The binder covers a largely helical face of the phosphocarrier protein HPr from Bacillota, where exposed hydrophobic side chains lie among polar and charged ones.

HPr sequence: MNNMNKMKIRLNATADVQEFVRAAEKCDFDIDIQYDSTIVDAKSILGIFSLGLAKIFTVNCHGENAEFVDAIQKFAVA

The starting binder is an antibody Fv: VH: QVQLVQSGAEVKKPGASVKVSCKASGYTPDPDVIHWVRQAPGQGLEWMGYILIELSYTKYNEKFKGKATMTSDTSASTAYMELSSLRSDDTAVYYCARMDIKRRVFGYWGQGTTVTVSS VL: DIVMTQSPSTLSASVGDRVTITCKASQSIGTWLAWYQQKPGKAPKLLISDASSLESGVPSRFSGSGSGTEFTLTISSLQPDDFATYFCQQGAGDSTTFGQGTKLEIK

Folding the sequences together gives this model.
């Protein structure tokens, strides 16, 4: 029930979004990205761009993948 | 003033290839997302895919994978679409359109490029 | 893929008529629905975004409504300039689709 990973990230450039989406696409579970009250599919590059750059997002994983966590650590915020 | 200007009409034989260009002028959004849409004679609009110009990130309508290849030249603010192994049913007008990413609509369209495939 | 179905395919009407075009989505798209007008030989022109938001410069006789799976475009008093083909477009997913179009002809 409480096995979802929640991480806070910031994506400052368009290339960061692409790198994040590529990492998310390798996961076989759903990943949500949230800003304010808006939730989008983390695997949707257009969805993330519609939220904007340089925002603090909450990433909710509906599964576990250590490679994904490692890949996005560079975007983590405290 | 934003304009999307496409390359001119093409007449091709079956089996040939064609490369259509779409040059943007004026304000360039970040990211710049260009969609390709075809319209066969007397038919409706059919979405083919998009490219994010700066990233060369592409997404294709599954129907057009293997037929269409989208590329970009960021320094020229130009998107390209190449159609391979042309058949007569590839005859259509091909539009480029810039997406307003927050509203996910097409406010700016190119004038269209007519591609005619005949033996 | 989200299938967009327009009705009717062809609509004959006279200047001054009130006309309604319907678009149905195969699954809920919220309000991610746009309407376009296309005249022969020309690119489509955006009329309405977000199901009901009228684009700048579009006459107020055009209106849109709906959410979820069913949407309408209404022209309250048809003018000669309004004879064209109309398309709906969904922007809810990472891919987009258009309805098959409705040709509005003069009676």
């Amino acid at each position: 029930m409480n096995n979802m990973n929640k991480m806070k990230i910031r994506l400052n450039a368009t290339a960061d979004v692409q790198e994040f989406v590529r990492a998310a696409e390798k996961c076989d579970f759903d990943i949500d990205i949230q800003y304010d009250s808006t939730i989008v599919d983390a695997k949707s590059i257009l969805g993330i761009f519609s939220l904007g750059l340089a925002k603090i997002f909450t990433v909710n994983c509906h599964g576990e993948n250590a490679e994904f966590v490692d890949a996005i650590q560079k975007f983590a915020v405290a | 003033q934003v304009q999307l200007v496409q390359s001119g009409a093409e007449v091709k034989k079956p089996g040939a290839s064609v490369k259509v260009s779409c040059k943007a002028s004026g304000y360039t959004p970040d990211p710049d997302v260009i969609h390709w849409v075809r319209q066969a004679p007397g038919q409706g609009l059919e979405w083919m895919g998009y490219i994010l110009i700066e990233l060369s990130y592409t997404k294709y309508n599954e129907k057009f994978k293997g037929k269409a290849t989208m590329t970009s030249d960021t320094s020229a603010s130009t998107a390209y679409m190449e159609l391979s192994s042309l058949r007569s049913d590839d005859t259509a007008v091909y539009y480029c359109a810039r997406m307003d990413i927050k509203r996910r609509v097409f406010g700016y369209w190119g004038q269209g490029t007519t591609v005619t495939v005949s033996s | 893929d989200i299938v967009m179905t327009q009705s009717p395919s062809t609509l004959s009407a006279s200047v001054g008529d009130r006309v309604t075009i319907t678009c149905k989505a195969s699954q809920s798209i919220g309000t991610w629905l746009a309407w376009y007008q296309q005249k022969p030989g020309k690119a489509p022109k955006l009329l309405i975004s977000d199901a009901s938001s009228l684009e700048s410069g579009v006459p107020s006789r055009f209106s849109g409504s709906g959410s979820g799976t069913e949407f309408t475009l209404t022209i309250s008093s048809l003018q000669p300039d309004d004879f064209a083909t109309y398309f709906c477009q969904q922007g809810a997913g990472d891919s987009t689709t258009f309805g098959q179009g409705t040709k509005l002809e003069i009676k």

Every structure here is modelled, and every binding outcome comes from a prediction rather than a measurement. Binder residues are labelled heavy or light and numbered sequentially along each chain. Each mutant is made from, and compared with, the best design so far, called the incumbent.

## Mutant 1

What does heavy L55W do in CDR-H2?

Result: It is expected to reduce affinity. Leucine lies against HPr Thr14, Gln18 and Phe49. Tryptophan trades Phe49 for Ala15, while heavy Ile101 loses HPr Leu46. The larger ring may disturb the fit against these hydrophobic residues.

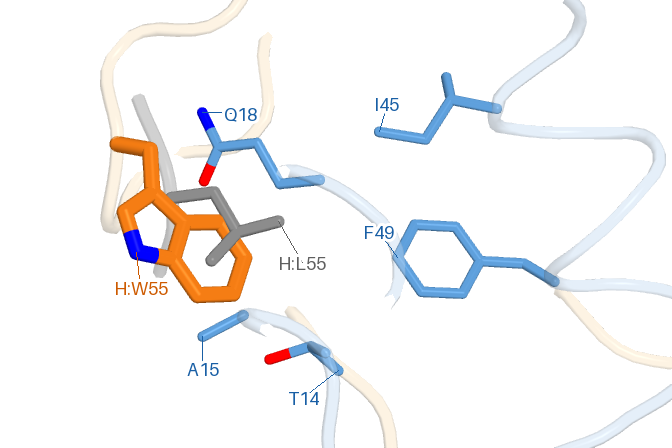
Heavy L55W near HPr Thr14, Gln18 and Phe49, with the old side chain gray, the new one orange and target residues blue. Throughout, dashed lines are the polar contacts of just the one model drawn; the text follows the consensus of the predictions, so the two can differ.

## Mutant 2

How does heavy D30N/I101V with light D94E fare?

Result: Predicted affinity is about the same, so the starting design stays. In CDR-H3, the shorter heavy Val101 keeps HPr Phe49 but exchanges Leu46 for Ser50. In CDR-L3, the longer light Glu94 retains a hydrogen bond to HPr Ser44 and reaches Leu46. Heavy Asn30 only grazes the target. Gains and losses may cancel.

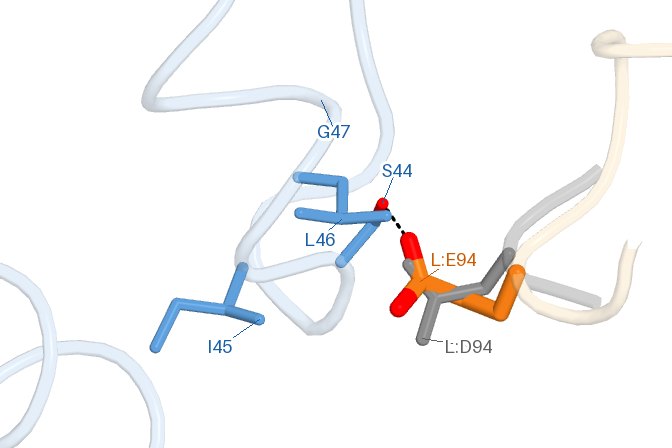
Light D94E beside HPr Ser44, Ile45 and Leu46.

## Mutant 3

What follows from heavy V33I/E54T with light D94I?

Result: Affinity is expected to hold steady, and nothing is kept. Light Ile94 cannot form the side-chain hydrogen bond to HPr Ser44, but rests against Asp41, Lys43 and Ser44. Heavy Ile33 still meets HPr Leu46, and heavy Thr54 makes no lasting contact. Heavy Arg104 gains HPr Leu46 and Ser50, perhaps helping offset the lost bond.

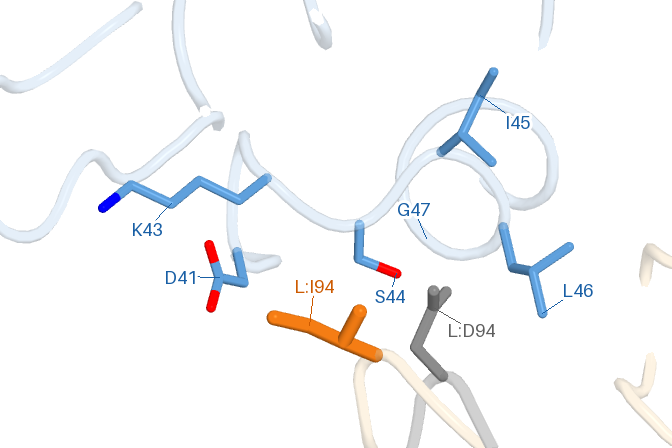
Light D94I with HPr Asp41, Lys43 and Ser44.

## Mutant 4

Does shortening a CDR-H2 acid, through heavy E54D, matter?

Result: Little change in affinity is predicted, and glutamate stays. It only brushes HPr Thr14, so aspartate appears to lose little by falling short.

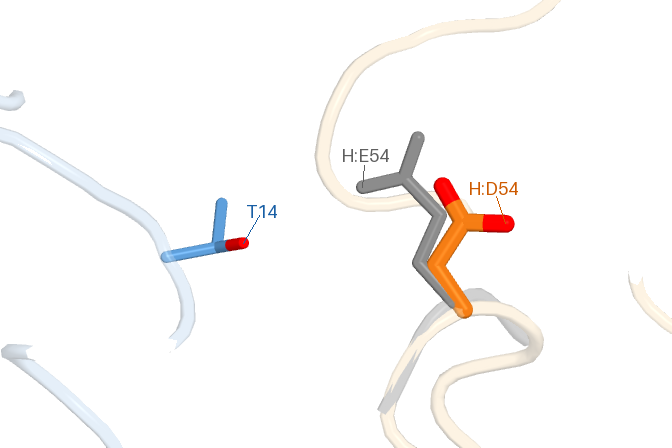
Heavy E54D near HPr Thr14.

## Mutant 5

What about adding a methyl group to CDR-H3 with heavy G107A?

Result: Expected affinity is essentially unchanged, so glycine remains. Neither residue holds a contact with the target, though heavy Leu55 picks up HPr Ala15.

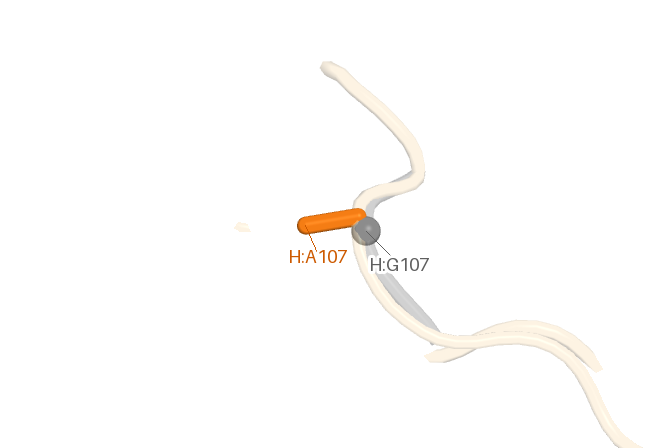
Heavy G107A, with no HPr residue close enough to draw.

## Mutant 6

How does CDR-H2 respond to heavy L52W?

Result: This mutation is expected to reduce affinity and is dropped. Tryptophan keeps leucine's contacts with HPr Ile45 and Phe49 and adds Thr14 and Leu46. However, heavy Ile101 loses HPr Leu46, and light Asp94 comes near the similarly charged HPr Asp41. The bulk may cost more elsewhere than it gains locally.

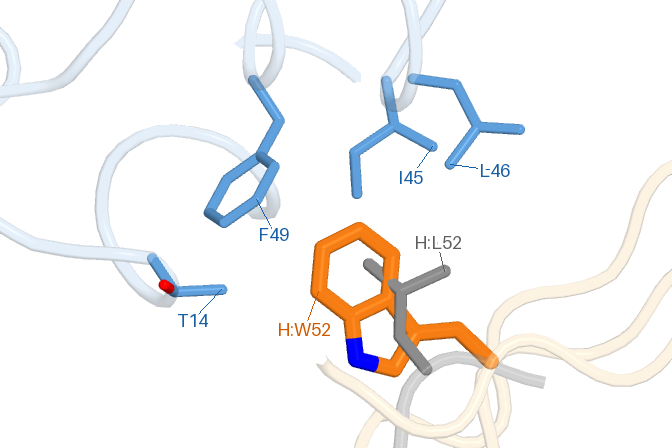
Heavy L52W among HPr Thr14, Ile45, Leu46 and Phe49.

## Mutant 7

What happens with heavy Y57W, further along that loop?

Result: It is expected to enhance affinity, and the mutant becomes the incumbent. Tyrosine touches HPr Ile45 and hydrogen-bonds to Glu25. Tryptophan gives up the bond but spreads across Gln18, Val21, Arg22, Glu25 and Ile45, probably burying more of the helix surface. Heavy Glu54 also gains a hydrogen bond to HPr Thr14.

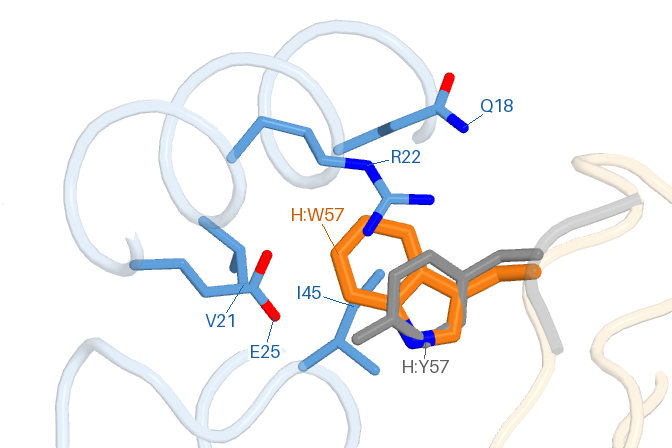
Heavy Y57W with HPr Gln18, Val21, Arg22, Glu25 and Ile45.

## Mutant 8

What does heavy Y50E do at the start of CDR-H2?

Result: It is expected to reduce affinity sharply and is discarded. Tyrosine sits against HPr Leu46, where a carboxylate would plausibly be costly to bury. The mutant cannot be placed reliably on HPr, so its contacts are unknown.

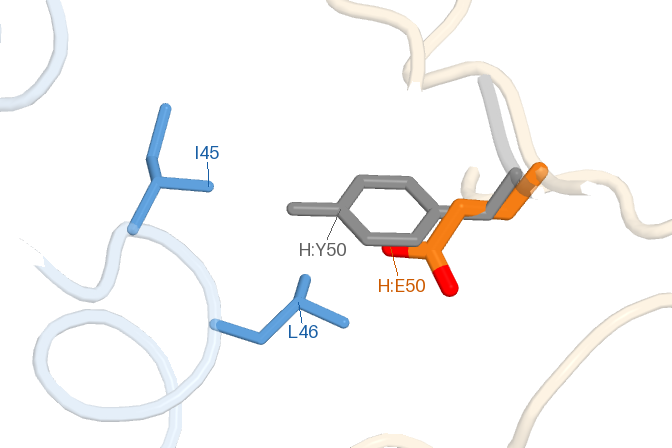
Heavy Y50E near HPr Ile45 and Leu46.

## Mutant 9

How does heavy E54Y/W57F/K102N compare?

Result: Together these are expected to reduce affinity, and none is kept. Heavy Phe57 loses HPr Val21 and Glu25, heavy Tyr54 loses the bond to HPr Thr14, and heavy Asn102 in CDR-H3 only skims HPr Ser50. Heavy Leu52 regains HPr Ile45. The smaller ring or the lost bond could explain the decline, but neither is isolated.

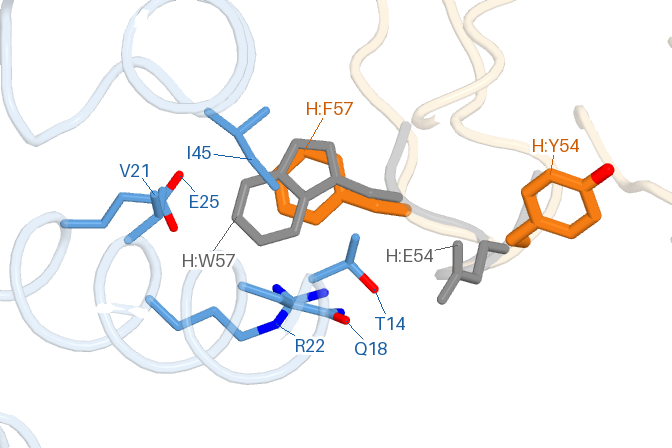
Heavy E54Y/W57F with HPr Thr14, Gln18, Arg22 and Ile45.

## Mutant 10

What comes of three tyrosines, heavy V33Y/L55Y/W57Y?

Result: A large reduction in affinity is expected, so the incumbent stands. The replaced residues contact HPr Leu46, Phe49 and the helix from Thr14 to Glu25. Crowding at heavy positions 33 and 55 may compound the loss of tryptophan, but no dependable model of the complex shows this.

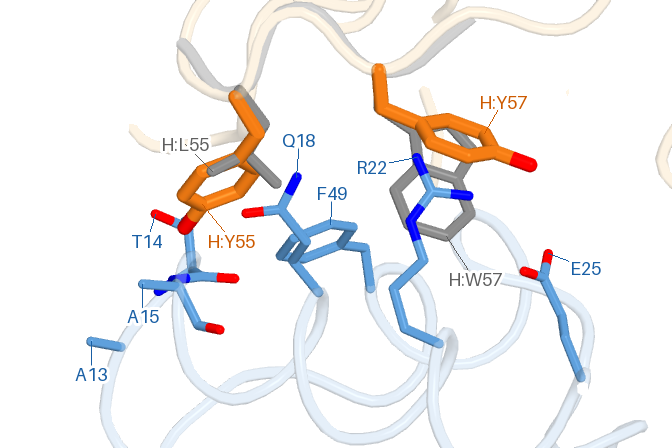
Heavy L55Y/W57Y laid onto the incumbent's pose, near HPr Thr14, Gln18, Glu25 and Phe49.

## Mutant 11

How does an acid serve in heavy W57D?

Result: Aspartate is expected to reduce affinity, so tryptophan stays. The acid forms a hydrogen bond to HPr Gln18 and a salt bridge with Arg22, but abandons Val21, Glu25 and Ile45. These polar links apparently cannot replace broad coverage by a ring.

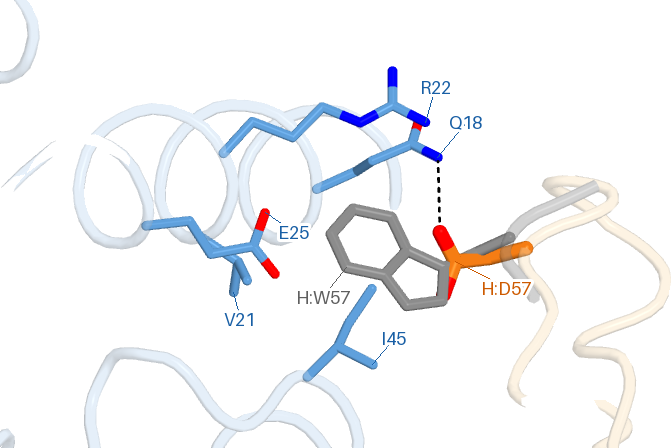
Heavy W57D beside HPr Gln18, Val21 and Arg22.

## Mutant 12

What is the effect of heavy L52V/S56G with light G93Q?

Result: The combination is expected to enhance affinity, and all three carry forward. Heavy Val52 meets HPr Phe49 as leucine does, while the other two positions make no stable target contact before or after. The contacts do not explain the gain.

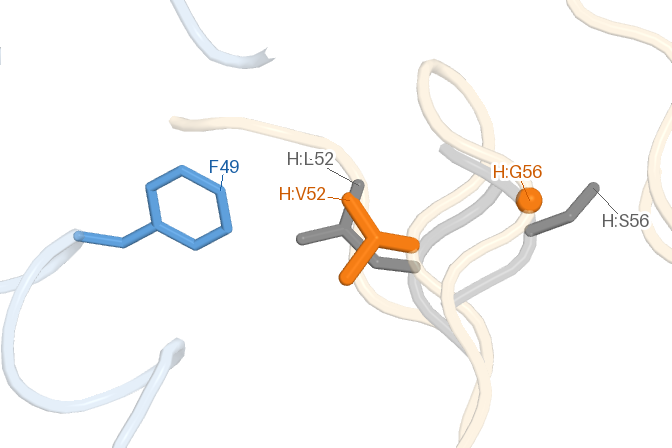
Heavy L52V/S56G near HPr Phe49.

## Mutant 13

Where does heavy D30E/M99L with light D94E lead?

Result: This set is expected to enhance affinity, giving a new incumbent. Light Glu94 keeps the hydrogen bond to HPr Ser44 and adds others to the backbone of Ile45 and Leu46. Heavy Glu30 has no lasting contact, and heavy Leu99, like methionine, only grazes HPr Leu46. Glutamate's reach may help, but light D94E also appears in mutant 2 without a gain, so any benefit may depend on the surrounding sequence.

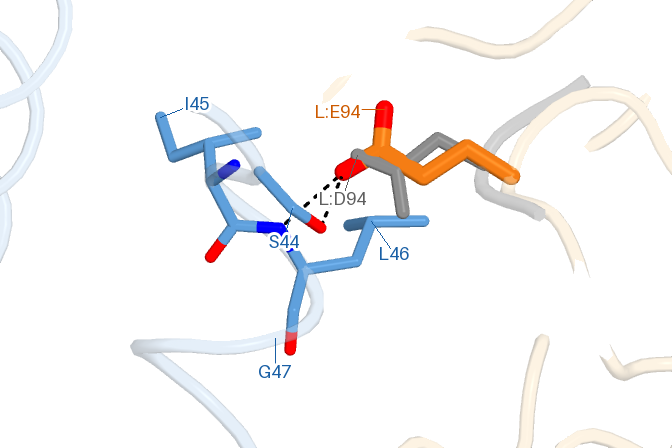
Light D94E with HPr Ser44, Ile45, Leu46 and Gly47.

## Mutant 14

Does restricting the CDR-H3 backbone with heavy G107P make a difference?

Result: Predicted affinity stays level, and proline is not adopted. As with alanine, this position does not engage HPr.

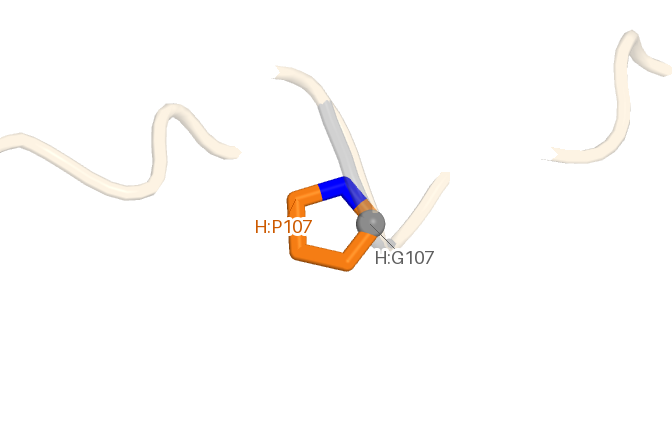
Heavy G107P, with no HPr residue within drawing range.

## Mutant 15

What does heavy V33I do alone in CDR-H1?

Result: It is expected to leave affinity much as it is, so valine remains. Both side chains meet HPr Leu46. Heavy Leu55 gains HPr Ala15 and Phe49, heavy Ile101 gains HPr Leu46, and light Glu94 fits less closely against HPr Ser44, with no evident net benefit.

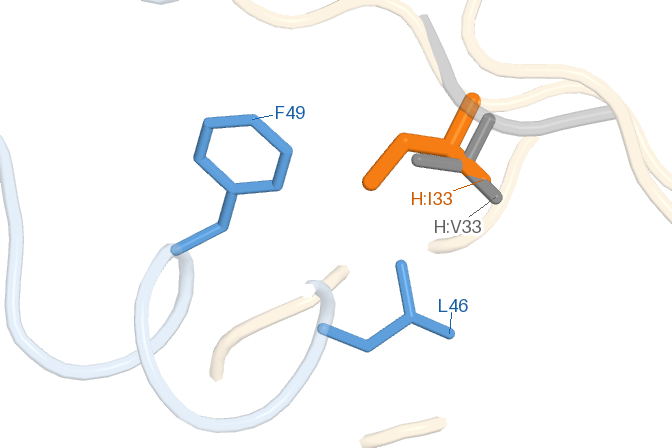
Heavy V33I beside HPr Leu46 and Phe49.

## What HPr wants from a binder

Mutant 13 is the best design overall, with predicted affinity far above that of the start. It carries heavy D30E/L52V/S56G/Y57W/M99L and light G93Q/D94E.

Its sequence: VH: QVQLVQSGAEVKKPGASVKVSCKASGYTPEPDVIHWVRQAPGQGLEWMGYIVIELGWTKYNEKFKGKATMTSDTSASTAYMELSSLRSDDTAVYYCARLDIKRRVFGYWGQGTTVTVSS VL: DIVMTQSPSTLSASVGDRVTITCKASQSIGTWLAWYQQKPGKAPKLLISDASSLESGVPSRFSGSGSGTEFTLTISSLQPDDFATYFCQQGAQESTTFGQGTKLEIK

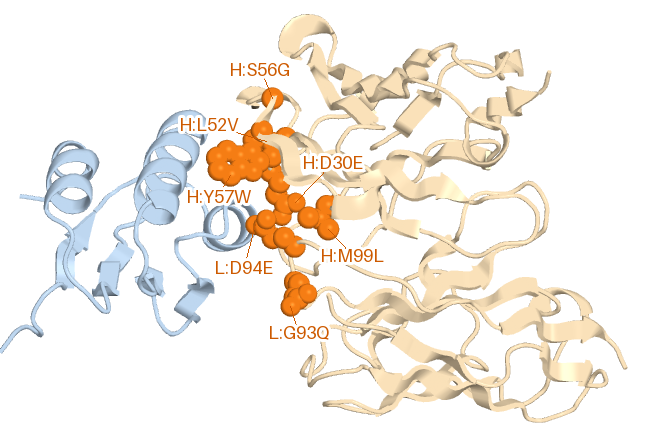
The final complex, with HPr pale blue, the binder pale orange and side chains that differ from the start as orange spheres.

The predictions favor nonpolar cover for HPr Leu46, from heavy Val33 and Tyr50, and for HPr Phe49, from heavy Pro31, Val52 and Ile101. At heavy position 57 they favor a broad tryptophan ring spanning HPr Val21, Arg22 and Ile45, the only gain traced to a single mutation. Light Glu94 suits HPr Ser44 and the adjoining backbone, though its own contribution is uncertain.

They also favor modest aliphatic side chains over tryptophan at heavy positions 52 and 55, and argue against replacing the rings at heavy positions 50 and 57 with acids, even where a salt bridge can form.